Side-chain substitutions in a nanobody against a bacterial damage-inducible protein

The target was a bacterial damage-inducible protein, or possibly one domain of it. Its site lay near the N-terminus, where a short strand and the helices that follow it presented a mixture of hydrophobic and charged side chains.

Target sequence: MRSIRYSTKFKKNLELMIRRGKDVETIKVVIAALAEGRMLDRKYKDHALTGNFVGFRDCHIEPDWILIYRIEDEILYLEKTGTHSDLFR

Starting nanobody: QLQLVETGGGLVKPGGSLRLSCVVSGFTSRFYTLAWVRQAPGKELEWVSSIDSLVGNTYYEDSVKGRFTISTDNAKNTLYLQMSSLKPEDTAVYYCARDDDVDGVFDYWGQGTQVTVSS

Predicted starting complex, target first:
């Protein structure tokens, strides 16, 4: 079971998504699976990022709801979350 | 203002059970970890158990796993530690603490409650 760390940006991002009406339970399911070290269902399109973002992973909570995270030394770091427009414009 | 107040400590025989409570006031953020940390006489602080505020995942130190259960009651703003199969080595002051999930540092602490396991 991995310890979870929430970045300042992730906290702000998630509050924004909740204000937009997103269901927090949807992302909790994914975070719980990641903390337990379970493989994510294929529908979440989990994959490693490359280039300047090596070491980070991207998964899709929903088609236009992204979670950016990394795992180091049994710690799950939640870095950012939001729409493609929020994160990559 | 965030405050943490522990109760429920006492004297109990080996094999016994005890439930610690921690009343949390000033609760405003969904992003934190609540923990139980203990200190036996003459020993360093030892992390016992944690519960994540957002996901609700629970974590236990190996020596208490299967004997202790951490939980919360949000209606009462209370954190619990249910202890069973208590051993003399569980004797300690038990603290409730909060970690804001930045570097694993506990930012806020209660005053502690004494648990003594003895014949």

All the structures and binding outcomes here came from computation, and none was measured. Residues are numbered sequentially along each chain, without an antibody numbering scheme.

Let us begin with the starting interface. In the binder's CDR1, R30 formed a salt bridge with target E15 and touched I18, while F31 lay against target Y6, K11, L14 and E15. In CDR2, D52 hydrogen-bonded to target Y6, L54 met target Y6, L14 and K28, and V55 rested on target I31 and A32. Binder N57 and Y59 reached the target's N-terminus, and D101 in CDR3 touched target Y6. Each variant was made from, and compared with, the best design so far, which we will call the parent sequence.

1. With R30N+N57F, the modelled interaction got weaker. Binder R30 had paired with target E15, and N57 had touched target M1, but the variant could not be placed reliably. Losing the salt bridge may have mattered, as may the added bulk at 57; the two effects could not be separated.

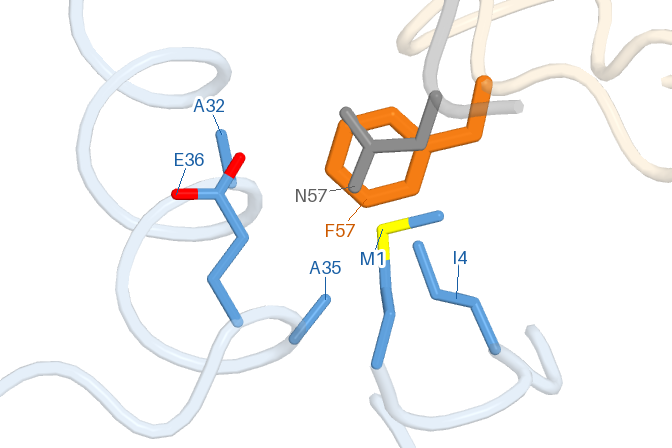
N57F is shown near target M1, I4, A32, A35 and E36, with the old side chain gray, the new one orange and target residues blue. Each close-up shows one of several predicted models, with close polar atoms joined by dashes; the description keeps to bonds found in a majority of the models.

2. R30I+D101K also weakened the modelled interaction. The substitutions removed the binder's positive charge beside target E15 and reversed a charge beside target Y6, and no dependable pose emerged. A lysine might have been unwelcome near target R5 and K11, although either change could have been responsible.

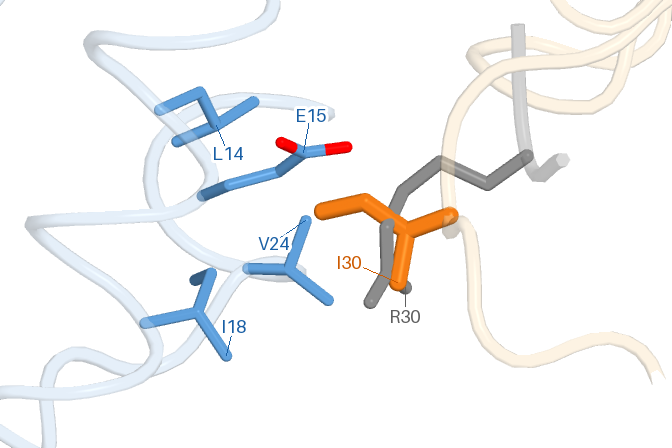
R30I is shown with target L14, E15, I18 and V24.

3. F31I, in CDR1, gave a weaker predicted interaction. The phenylalanine had lain between target Y6 and the helix carrying K11, L14 and E15. The variant's position was uncertain, but a shorter, branched side chain plausibly covered that surface less well than a flat ring.

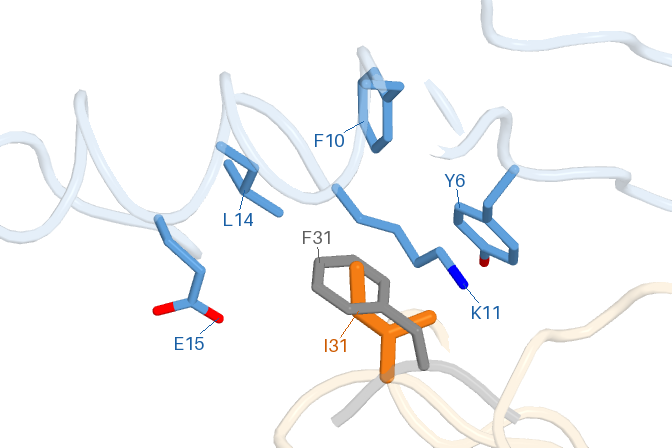
F31I is shown among target Y6, F10, K11, L14 and E15.

4. For V55D+D101W, the computed interaction weakened, so the starting design remained the parent sequence. No trustworthy pose was available to explain why. Aspartate would have brought a charge to the nonpolar target residues I31 and A32, where valine had rested, and tryptophan might have crowded target Y6.

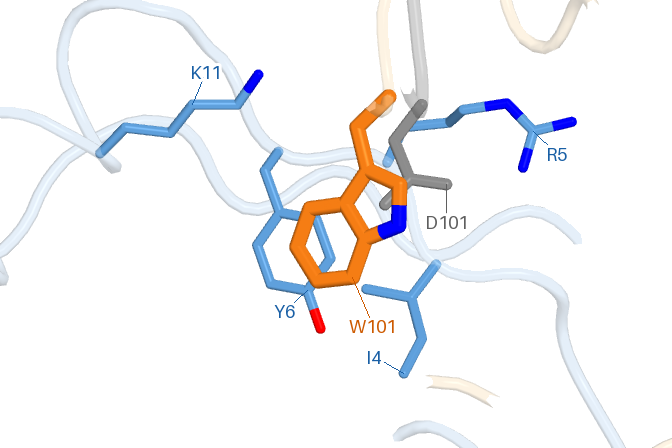
D101W is shown near target I4, R5, Y6 and K11, with the variant laid onto the parent's pose.

5. V102T, in CDR3, strengthened the modelled interaction and was carried forward. Valine had made no consistent contact, whereas threonine settled against target Y6, although binder L54 lost touch with target L14. Threonine is about the size of valine but has a hydroxyl in place of a methyl, which may have suited the polar backbone of the target strand.

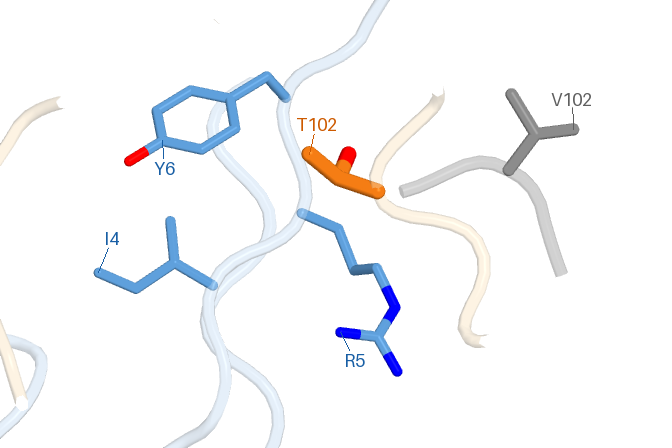
V102T is shown beside target I4, R5 and Y6, with the old binder laid onto the new pose.

6. With Y59L, the predicted interaction grew stronger, and leucine joined the parent sequence. It touched target M1, R2 and S3 as tyrosine had, but gave up the hydrogen bond to the R2 backbone. Binder N57 now bonded to that backbone, and D52 reached target I4. The smaller side chain perhaps let CDR2 sit more comfortably along the strand.

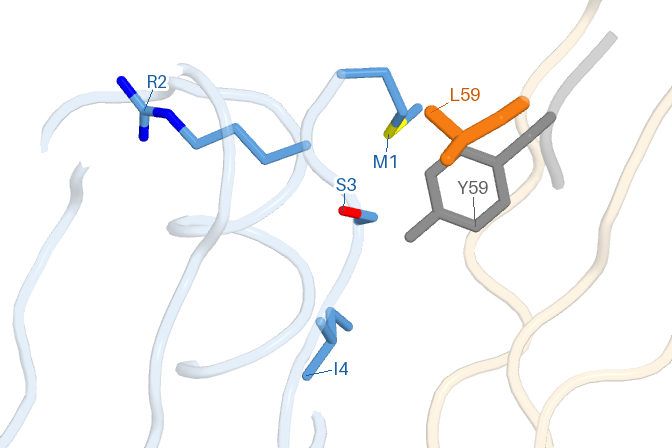
Y59L is shown alongside target M1, R2, S3 and I4.

7. F31E made the modelled interaction much weaker. The ring had been lying against target Y6, K11 and L14, and the glutamate variant had no well-defined pose. A carboxylate was probably costly to bury there, and nearby target E15 could have repelled it.

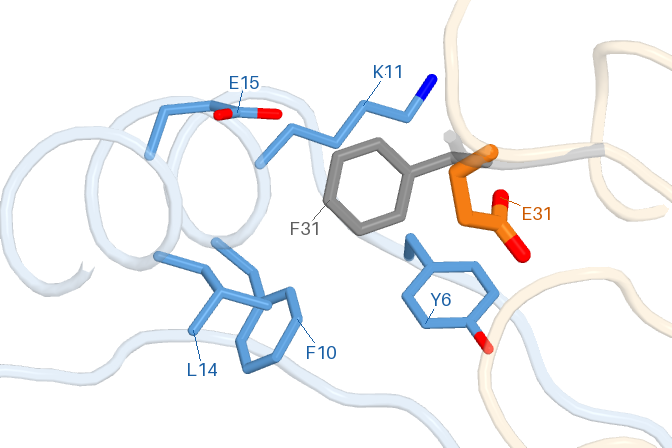
F31E is overlaid on the parent's pose, with target Y6, F10, K11, L14 and E15.

8. After L54V, in CDR2, the computed interaction was weaker. Valine kept the contacts with target Y6 and K28, including the backbone hydrogen bond to K28. Elsewhere, binder D52 left target I4, and T102 lost a backbone hydrogen bond to target R5. A shorter side chain may have filled the space between strand and helix less completely.

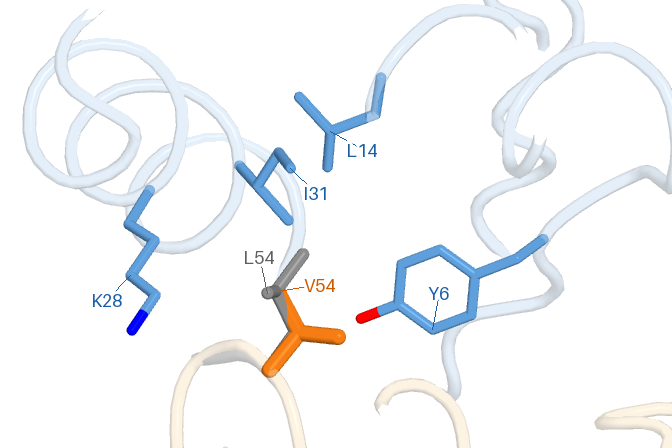
L54V is shown with target Y6, L14, K28 and I31.

9. L54F+D101L produced a stronger modelled interaction, and both substitutions entered the parent sequence. F54 retained leucine's contacts and extended to target L14, V24 and I31, while binder F31 gained target F10. Position 101 only grazed the target before and after. Better filling of a hydrophobic hollow by F54 was a plausible explanation, though neither substitution was tested alone. The contacts with target I4 and R5 lost in variant 8 disappeared here too, so they were apparently dispensable.

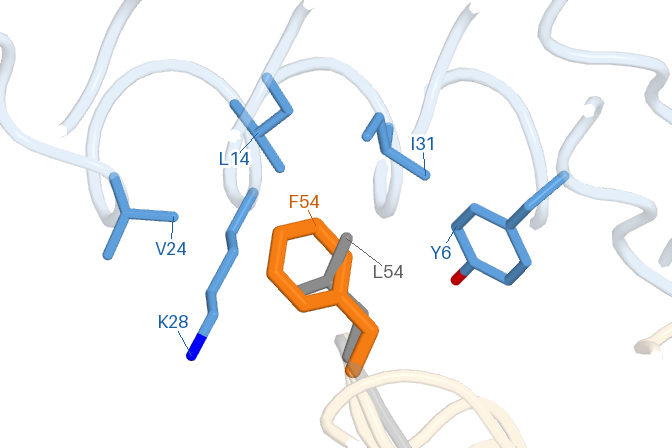
L54F is shown among target Y6, L14, V24, K28 and I31.

10. With F31M+G104Y, the predicted interaction became far weaker. Methionine touched target Y6, F10, K11 and L14, just as phenylalanine had. In CDR3, Y104 leaned on target R5, which glycine had only brushed, and D100 gained a backbone hydrogen bond to target K11. These contacts did not explain the decline; losing either the ring at 31 or glycine's flexibility at 104 might have.

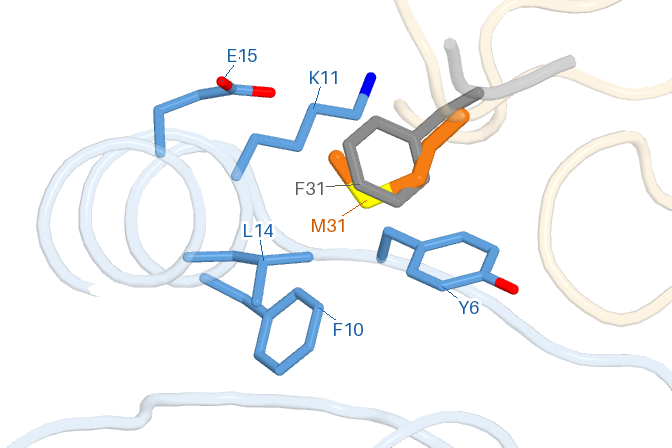
F31M is shown with target Y6, F10, K11, L14 and E15.

11. T102Y weakened the modelled interaction. In the parent sequence, threonine by now both touched target Y6 and hydrogen-bonded to its backbone. Tyrosine still touched Y6 but exchanged that bond for one from its own backbone to target R5, and binder L59 lost target R2. A hydroxyl on a short side chain seemed better placed for this strand.

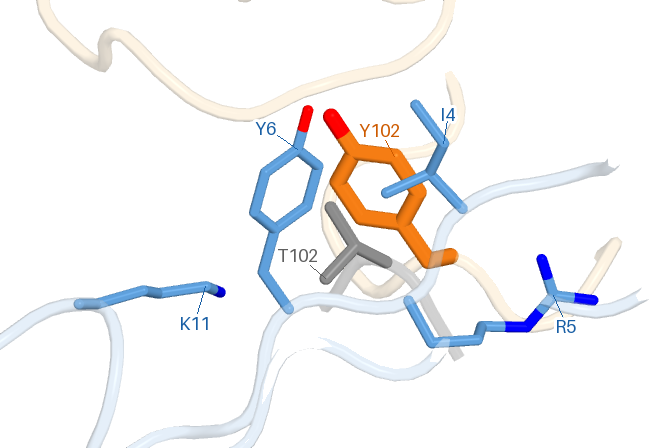
T102Y is shown beside target I4, R5, Y6 and K11.

12. L59Y+T102G left the computed interaction much weaker. Y59 recovered its hydrogen bond to the target R2 backbone, while binder N57 lost its own. Glycine made a backbone bond to target R5 but offered none of threonine's contacts with Y6. Variant 6 suggested that restoring tyrosine carried a cost, and removing the side chain at 102 may have added to it.

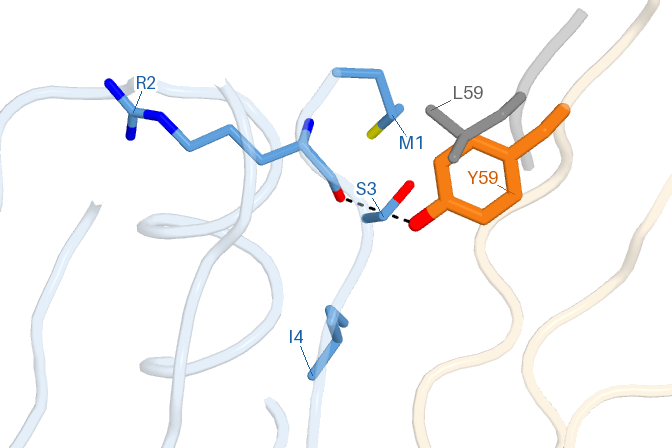
L59Y is shown alongside target M1, R2, S3 and I4.

13. For D52M, in CDR2, the modelled interaction weakened sharply. Aspartate had touched target Y6 and hydrogen-bonded to it, whereas methionine lay against target S3 and I4. The new packing apparently could not replace a specific polar contact with the tyrosine that binder F31, F54 and T102 also surrounded.

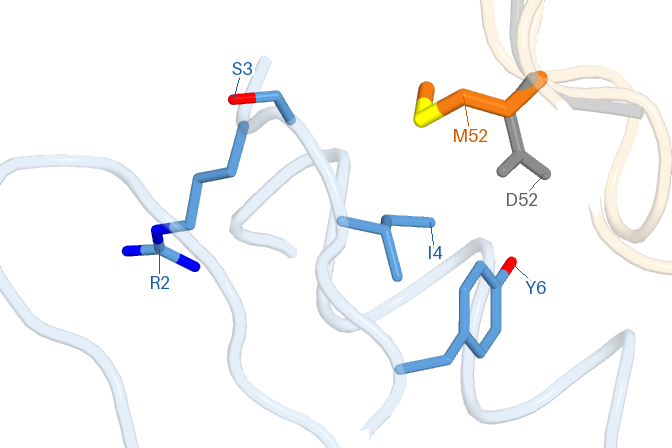
D52M is shown with target R2, S3, I4 and Y6.

14. F54D+G104Q greatly weakened the predicted interaction. The variant had no reliable placement, so only the old contacts offered clues. Binder F54 had nestled among target Y6, L14, V24, K28 and I31, probably a poor setting for a small, charged side chain. The loss of glycine near target R5 could also have contributed.

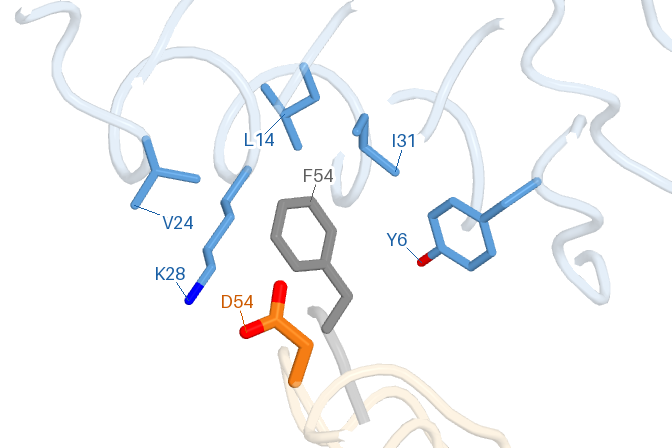
F54D is overlaid on the parent's pose, with target Y6, L14, V24, K28 and I31.

15. With F54Y, the modelled interaction again got much weaker. Only a hydroxyl had been added, yet the complex could no longer be predicted with confidence. The hollow lined by target L14, V24 and I31 presumably lacked either room or a hydrogen-bonding partner for that group.

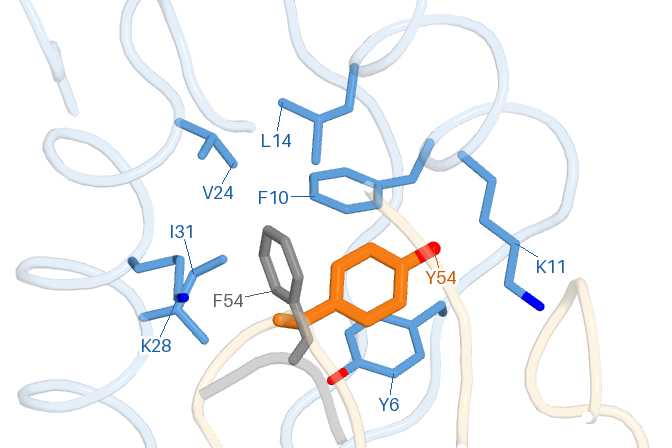
F54Y is shown among target Y6, F10, K11, L14, V24, K28 and I31.

16. F31L gave a far weaker computed interaction. Phenylalanine had contacted target Y6, F10, K11 and L14, and leucine yielded no convincing pose. Taken with the isoleucine variant, this suggested that hydrophobicity alone was insufficient and that the ring's size and flatness mattered.

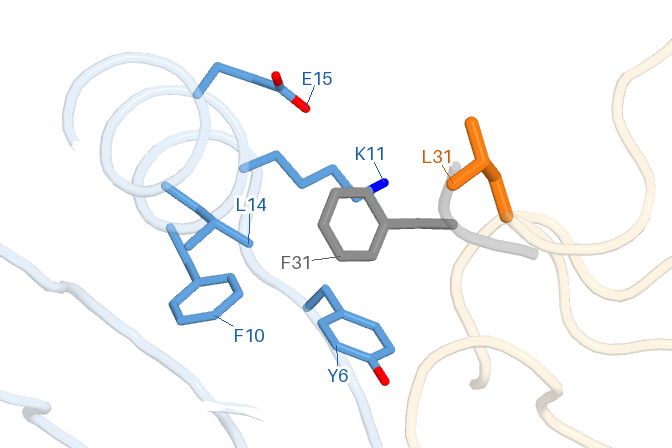
F31L is overlaid on the parent's pose, near target Y6, F10, K11, L14 and E15.

17. D52Y made the modelled interaction much weaker. Tyrosine left target Y6 for S3 and I4, hydrogen-bonding to the I4 backbone. Binder N57 switched its hydrogen bond from target R2 to A32, F54 lost target I31, and V55 lost target K28. As with methionine, losing the bond to Y6 was a likely cost, and the larger ring appeared to disturb the rest of CDR2.

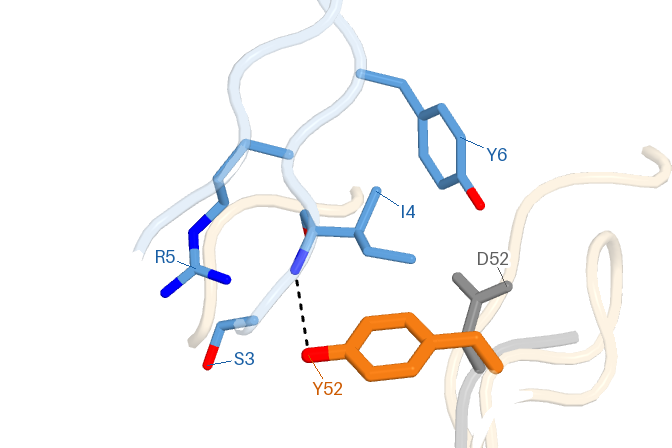
D52Y is shown beside target S3, I4, R5 and Y6.

The best design overall was therefore variant 9, which carried L54F+Y59L+D101L+V102T relative to the start. Its modelled interaction was far stronger than that of the starting nanobody, and its interface was predicted with confidence.

Final sequence: QLQLVETGGGLVKPGGSLRLSCVVSGFTSRFYTLAWVRQAPGKELEWVSSIDSFVGNTLYEDSVKGRFTISTDNAKNTLYLQMSSLKPEDTAVYYCARDDLTDGVFDYWGQGTQVTVSS

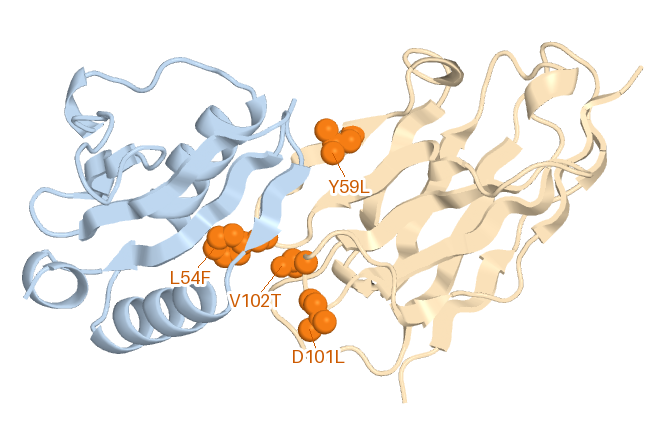
The whole final complex is shown with the target pale blue, the binder pale orange and the side chains that differ from the start as orange spheres.

So what did this target want from a binder? The predictions favored an interface built around target Y6, with hydrophobic rings toward the helices and short polar side chains at Y6 itself. The rings were binder F31, against target F10, K11 and L14, and binder F54, reaching target L14, V24, K28 and I31. The polar partners were binder D52, hydrogen-bonded to Y6, and T102, bonded to its backbone.

At the target's N-terminus, the predictions favored leucine over tyrosine at binder position 59, with N57 supplying the hydrogen bond to target R2. Binder R30 paired with target E15, and V55 rested on target K28 and I31, although positions 30, 55 and 57 were only changed alongside other substitutions. The same caution applied to positions 101 and 104, which scarcely met the target in the best design.

The predictions disfavored aliphatic or acidic replacements at binder position 31, a small side chain or a polar group at 54, and bulky replacements at 52 or 102. Extra contacts alone were no guide: several variants gained some and still had a weaker modelled interaction.